The starting design was a nanobody (VHH) directed at a pyridoxamine 5'-phosphate oxidase N-terminal domain-containing protein from Candidatus Wolfebacteria. Binding was never measured; all structures and effects described here were computed. Numbering runs sequentially along each chain, following no antibody scheme.

Target: MNLTEKQKELLNRRKVVALATASKDADPQVTFVEINLVEDDDLVFTDNQMTTARNNILENGKVVLMAFEQDYGYCLKLFGTAQYHTGGERFEYVKHLADNEGFSPRAAVVITIEHVIEFS

Starting design: QVQLVESGGGLVQPGGRLRLSCAASGFPFRLYDMQWYRQSPGTERELVAAIGALVPFTDYGDSVKGRFTISRDNAKTTVYLEMNSLKPEDTATYYCSASREDVEYWGRGTQVTVSS

Here is the predicted structure of the unmutated complex.
Amino acid sequence: MNLTEKQKELLNRRKVVALATASKDADPQVTFVEINLVEDDDLVFTDNQMTTARNNILENGKVVLMAFEQDYGYCLKLFGTAQYHTGGERFEYVKHLADNEGFSPRAAVVITIEHVIEFS
Amino acid sequence: QVQLVESGGGLVQPGGRLRLSCAASGFPFRLYDMQWYRQSPGTERELVAAIGALVPFTDYGDSVKGRFTISRDNAKTTVYLEMNSLKPEDTATYYCSASREDVEYWGRGTQVTVSS
């Protein structure tokens, strides 16, 4: 599912977003992630130090992301499937990001966007 | 190597003010909720103030509300506690903490003494 230009603009501006994951037993987890790349139908963030969210993603990949303007006047929920990449092009991309300098990236997490809900 | 280093503590008279700083390194600071806790000898550690990672959600302990202000500077990877109208009961060791998911980091603390 392709993101609109308005949706991509929010994600590029509001880089720190909420990530919801769950275990196979429906134990939920919410954490913050920083989006490193926004494409038409996916987005990428880095796993440097994730714990429960990483385990959930490795188990089932189902995720929701939530982004919003600081004044809450525009909000975005992104439903998708996460893939955990420890090699390949997406991993090489996050490894060499200036934002990851001083950290040891373990993976690139790639979210394929399946459904979008917007509020304004 | 994760570090949280508190500073700005000291001795102050009742009614005075102090500003605590907590310099953070070794983790992606902007993704972590930050807190100040305090503890006096013989008491349990109590939450003083908290500030969220995503939006400026703040929370305060009842005894400091209106007197203390927490803030953060993501560019300097530092969290602050402005302490006004200090009282003898504010005397404690103040600890900075950072939390995300199941991870929690703690500083070594800085002493604040309000002499009556």
């Amino acid at each position: 599912m392709n993101l609109t230009e308005k949706q991509k603009e929010l994600l590029n501006r509001r880089k720190v977003v909420a990530l919801a994951t769950a275990s196979k037993d429906a134990d939920p987890q919410v954490t913050f992630v920083e989006i490193n790349l926004v494409e038409d139908d996916d987005l990428v963030f880095t796993d440097n130090q994730m714990t429960t969210a990483r385990n959930n993603i490795l188990e089932n990949g189902k995720v929701v992301l939530m982004a919003f303007e600081q004044d809450y006047g525009y909000c975005l929920k992104l439903f998708g499937t996460a893939q955990y990449h420890t090699g390949g092009e997406r991993f090489e991309y996050v490894k060499h990001l200036a934002d990851n300098e001083g950290f040891s990236p373990r993976a690139a997490v790639v979210i394929t966007i399946e459904h979008v809900i917007e509020f304004s | 190597q994760v570090q949280l280093v508190e500073s700005g503590g000291g001795l102050v008279q009742p009614g005075g003010r102090l500003r605590l700083s907590c310099a953070a390194s070794g983790f992606p600071f902007r993704l972590y909720d930050m807190q100040w806790y305090r503890q006096s000898p013989g008491t349990e550690r109590e939450l003083v103030a908290a500030i969220g990672a995503l939006v400026p959600f703040t929370d305060y302990g009842d005894s400091v509300k209106g007197r203390f202000t927490i803030s953060r500077d993501n560019a300097k990877t530092t969290v602050y506690l402005e302490m006004n109208s200090l009282k003898p009961e504010d005397t404690a060791t103040y600890y900075c903490s950072a939390s995300r998911e199941d991870v929690e980091y703690w500083g070594r603390g800085t002493q604040v003494t309000v002499s009556s």

All three binding loops reached the target. In CDR1, P28 rested on target F103, R30 formed a salt bridge with target E34, and L31 lay against target V16, F32, V33 and E34. CDR2 covered a hydrophobic patch of target V16, F32, F68 and Y72. CDR3 was more polar: R100, E101 and D102 made hydrogen bonds around target T31 and T52.

## Mutant 1

The binder changes Y32F and D102E replaced residues hydrogen-bonded to target Q49 and T52, respectively. The modelled interface improved, making this mutant the parent for further changes. Binder F32 and P28 now packed against target Q49, and E102 bonded to target T51 and T52, although V55 left target F68. Neither change could be credited alone.

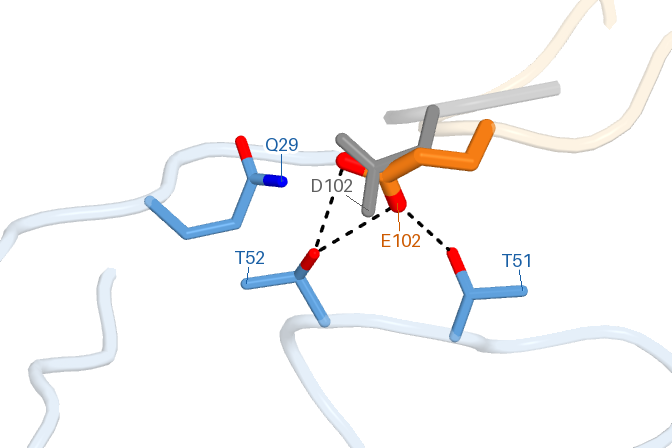
D102E beside target Q29, T51 and T52, with the old side chain gray, the new one orange and target residues blue. Dashes in these pictures mark polar contacts in a single prediction; the discussion ignores those that don't recur across predictions.

## Mutant 2

G26I, P28W and E102Q altered a glycine grazing target G102 and F103, the proline on target Q49 and F103, and the glutamate bonded to target T51 and T52. The predicted loss was large. No reliable pose emerged, leaving the cause unknown.

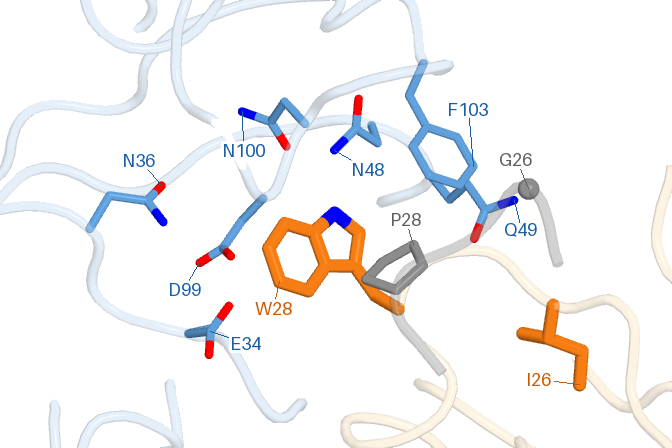
P28W and G26I near target Q49, D99, N100 and F103.

## Mutant 3

L54V shortened a side chain touching target V16 and F32, while V55G removed one with no steady contact. The pair was predicted to be beneficial and was carried forward. Binder V54 kept both partners and G55 gained none, so the contacts did not explain the improvement.

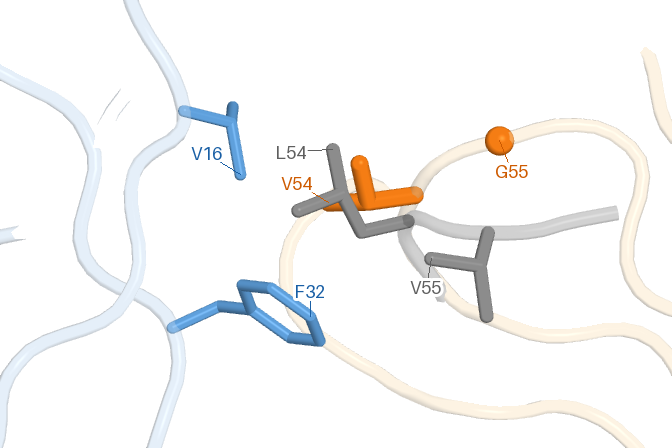
L54V and V55G with target V16 and F32.

## Mutant 4

L31V trimmed the leucine lying across target V16 and F32 to E34, and A53F enlarged the alanine on target F32. This was a far poorer predicted binder, and it could not be placed with confidence. A phenyl ring may have been too bulky for the alanine's site.

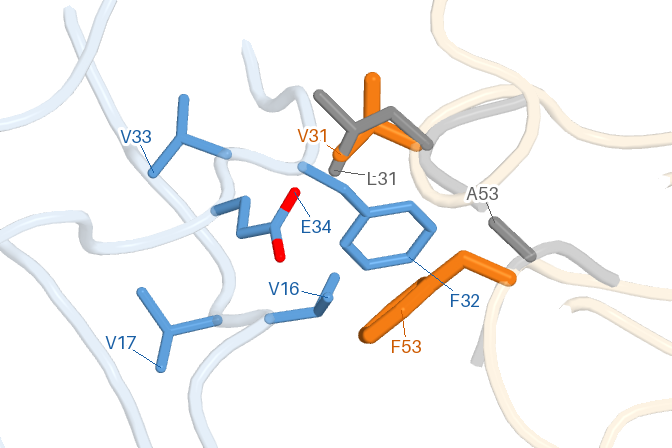
L31V and A53F with target V16, F32, V33 and E34.

## Mutant 5

F27Y changed a residue skimming target Q49 and F103, and L31M replaced the leucine spanning target V16 and F32 to E34. The modelled interface deteriorated. Binder Y27 remained peripheral, M31 lacked the contact with target V16, and R30 stopped packing against target E34, suggesting a looser fit for CDR1.

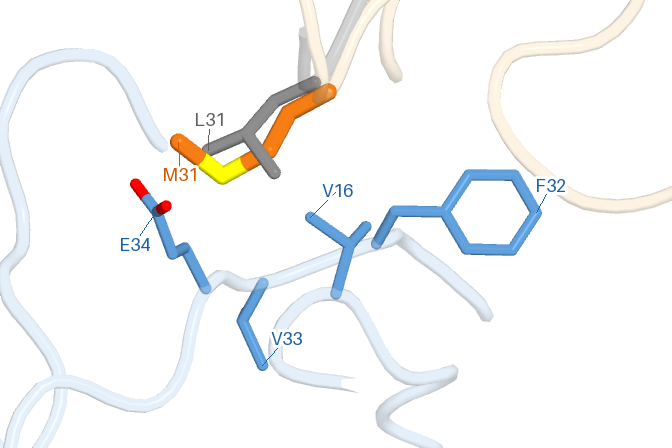
L31M against target V16, F32, V33 and E34.

## Mutant 6

L31W, A53V and E102D affected all three loops, at contacts with target V16 and F32 to E34, with F32, and with T51 and T52, respectively. They were predicted to weaken binding severely, and gave no dependable pose. Crowding by two larger side chains around target F32 was one possible cause.

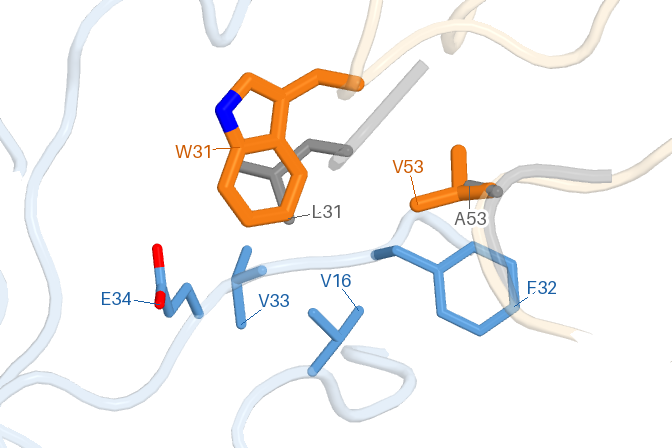
L31W and A53V near target V16, F32, V33 and E34.

## Mutant 7

F27H altered a marginal contact with target Q49 and F103. E101S replaced a glutamate hydrogen-bonded to target Q29 and to the backbone of T51, T52 and A53. A large predicted loss followed, with the pose uncertain. Carboxylates suit the exposed backbone NH groups at the start of a helix, and serine was probably too short to reach them.

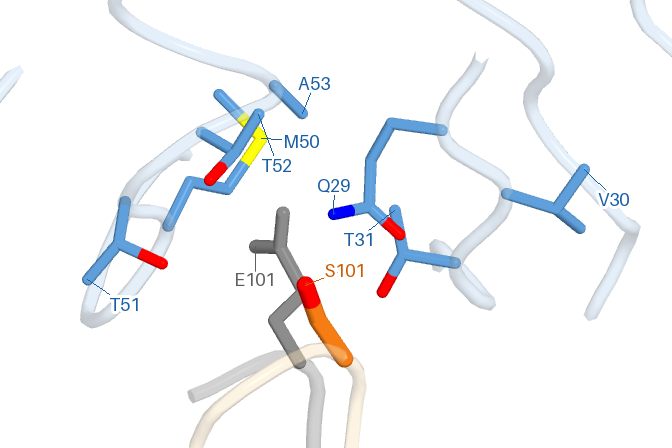
E101S with target Q29, T31 and T51 to A53.

## Mutant 8

A53Q replaced the alanine on target F32, and V103I extended a valine that only brushed target Q49 and T51. The combination was predicted to be deleterious. Binder I103 packed against both its neighbours and Q53 still met target F32, but R30 lost its packing on target E34. Polar glutamine may have suited the hydrophobic patch poorly.

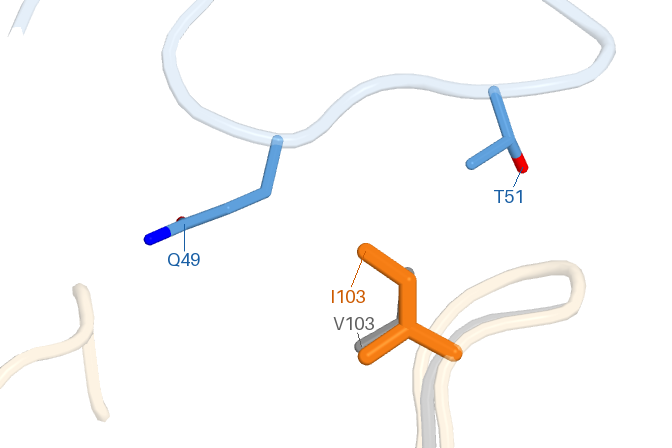
V103I beside target Q49 and T51.

## Mutant 9

P28Y replaced the proline on target Q49 and F103, and R100L the arginine bonded to target T31 and the F32 backbone. Predicted binding fell sharply. Binder Y28 found hydrogen bonds to target E34 and Q49, whereas L100 merely leaned on target F32. Losing the arginine's bonds, which a leucine side chain cannot make, probably outweighed any benefit.

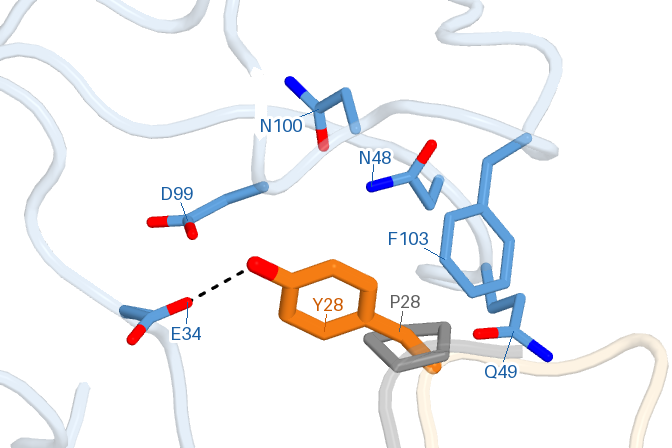
P28Y among target E34, Q49 and F103.

## Mutant 10

G26R and V103L changed two residues in glancing contact with target Q49, the first also near target F103 and the second near T51. The mutant was a poorer predicted binder. The backbone of R26 bonded to target Q49, and L103 settled against target Q49 and T51; these added contacts offered no explanation for the loss.

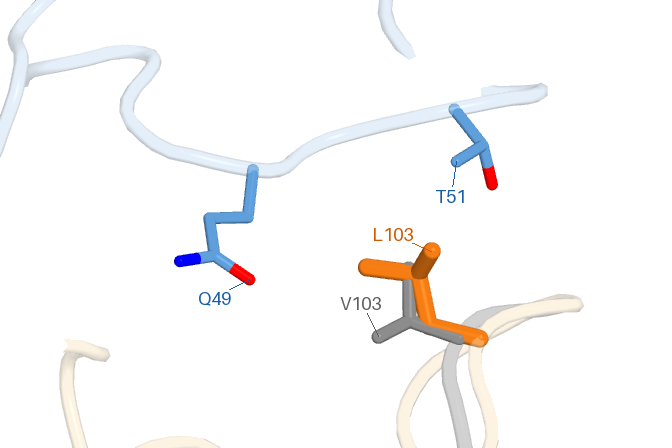
V103L beside target Q49 and T51.

## Mutant 11

P28K replaced the proline on target Q49 and F103, G52L a glycine without a steady partner, and V103I the valine brushing target Q49 and T51. The result was a predicted gain and a new parent.

Binder K28 stayed on target F103 and hydrogen-bonded to target N100, the D99 backbone and, through its own backbone, Q49. L52 grazed target F32, I103 packed against target Q49 and T51, and Y105 bonded to target Q49, though E101 lost its bond to target Q29. Lysine's nonpolar stem and hydrogen-bonding tip plausibly suited this site, but its share was not isolated.

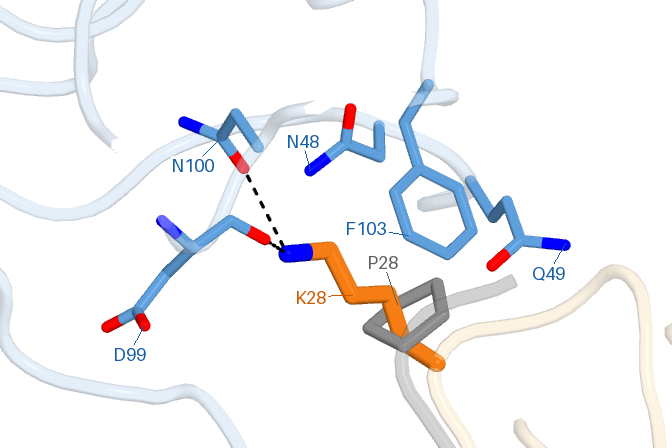
P28K among target Q49, D99, N100 and F103.

## Mutant 12

L31A cut back the leucine on target V16, V33 and E34, L52I reshaped a light contact with target F32, and G55Y filled a position without a partner. The set was predicted to be neutral and was not retained. Binder A31 scarcely reached the target and R30 neared the like charge of target K15, while I52 met target F32 and Y55 met target F68. Gains in CDR2 may have offset losses in CDR1.

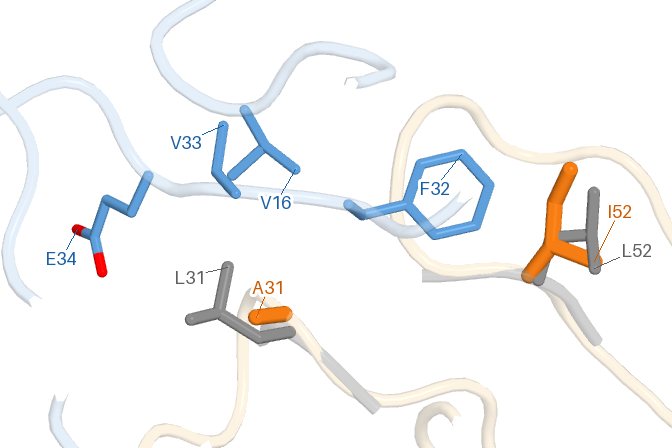
L31A and L52I with target V16, F32, V33 and E34.

## Mutant 13

E101W removed the glutamate holding the backbone of target T51 to A53, and Y105M the tyrosine bonded to target Q49. The pair was predicted to be strongly deleterious. No trustworthy pose remained, but a bulky indole seemed an unlikely substitute for the carboxylate.

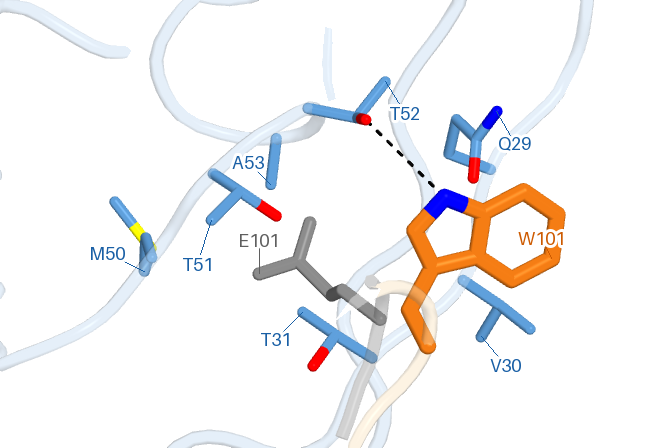
E101W with target Q29, T31 and T51 to A53.

## Mutant 14

A53F enlarged the alanine on target F32, while E101D shortened the glutamate at the backbone of target T51 to A53. The modelled interface deteriorated greatly. Binder D101 bonded only to target T31, suggesting that charge without reach was insufficient. F53 touched target V16 and F32 but may have displaced its neighbours: L31 lost target V33 and E34, and V54 lost target V16.

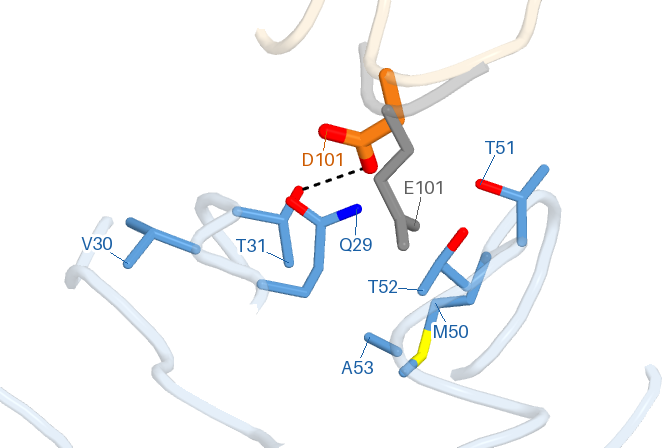
E101D with target Q29, T31 and T51 to A53.

## Mutant 15

A53P changed the alanine on target F32, and P56W a proline with no lasting contact. Both were kept, as together they were predicted to strengthen binding. Binder P53 remained on target F32, W56 spread over target R14, F68 and Q70, and K28 added target N48. The indole's broad surface or a loop stiffened at position 53 could have contributed.

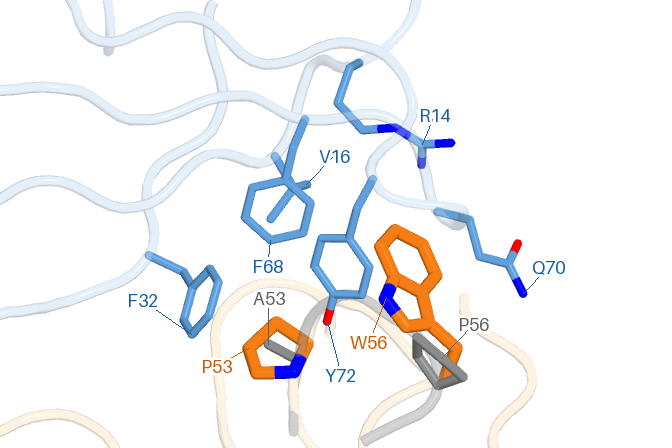
P56W and A53P with target R14, F32, F68 and Q70.

## Mutant 16

R30L replaced the arginine paired with target E34, and L31F the leucine on target V16, V33 and E34. This was a much poorer predicted binder. L30 touched target V16 and E34 without a salt bridge, and F31 missed target V16. Covering an acid while removing its countercharge was a likely cost.

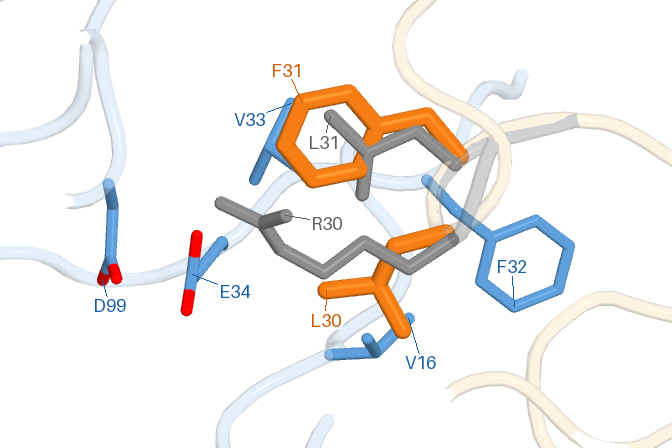
L31F and R30L near target V16, V33 and E34.

## Mutant 17

L31R and I103Q put polar groups in place of hydrophobic ones, the first on target V16, V33 and E34, the second on target Q49 and T51. A predicted loss resulted. Binder R31 formed a salt bridge with target E34 and bonded to target N48 and the T46 backbone, while Q103 bonded to the target Q49 backbone. Packing on target V16 and Q49 diminished, however, and the new bonds perhaps failed to repay the cost of shedding water.

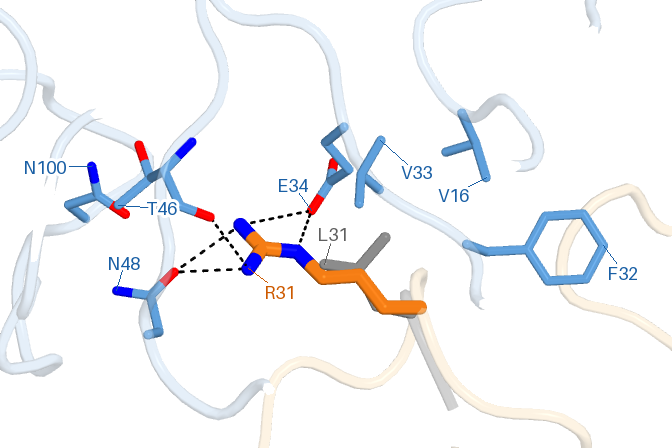
L31R among target V16, E34, T46 and N48.

## Mutant 18

W56P and E102D restored two starting residues, replacing the tryptophan on target R14, F68 and Q70 and the glutamate bonded to target T51 and T52. Predicted binding was essentially unchanged, and the parent stood. Binder D102 held both threonines and P56 touched target Y72, while F57 left target F68. Neither larger side chain therefore appeared essential.

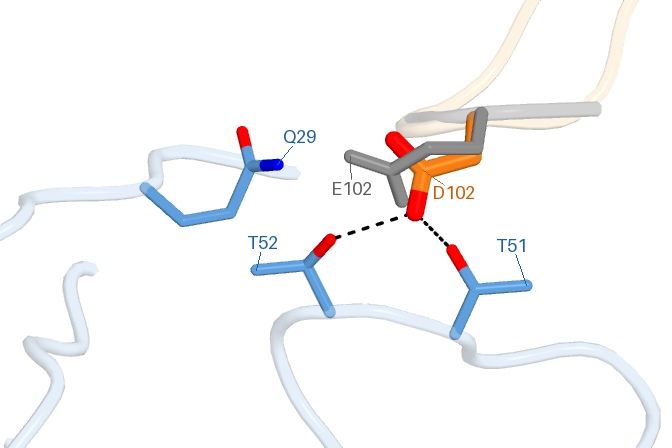
E102D beside target Q29, T51 and T52.

## The resulting design

Mutant 15 was the best overall, a far better predicted binder than the starting design, with a confidently modelled interface. It carried P28K, Y32F, G52L, A53P, L54V, V55G, P56W, D102E and V103I.

Final design: QVQLVESGGGLVQPGGRLRLSCAASGFKFRLFDMQWYRQSPGTERELVAAILPVGWFTDYGDSVKGRFTISRDNAKTTVYLEMNSLKPEDTATYYCSASREEIEYWGRGTQVTVSS

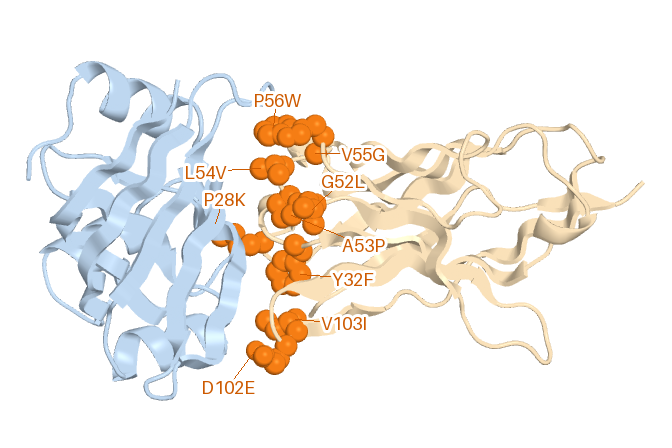
The final complex, with the target pale blue, the binder pale orange and side chains that differ from the start as orange spheres.

The predictions favored a polar anchor in CDR3: glutamate at binder position 101, long enough to reach the backbone of target T51 to A53, and arginine at 100 to bond with target T31 and the F32 backbone. Either acid served at 102. In CDR1 they favored R30 opposite target E34, K28 reaching target D99 and N100, and leucine at 31, although alanine was tolerated alongside added CDR2 packing. For CDR2 they favored nonpolar residues over target F32 and F68, with a compact alanine or proline at 53.

Mutants fared worse in the models when they replaced binder E101, traded R30 or R100 for leucine, or put aromatic or long polar side chains at 31 or 53. Because changes always came in groups, these preferences remained inferences. Extra contacts alone did not ensure a predicted gain, and every improvement kept the salt bridge to target E34 and the bonds from binder R100 and E101 to the target backbone.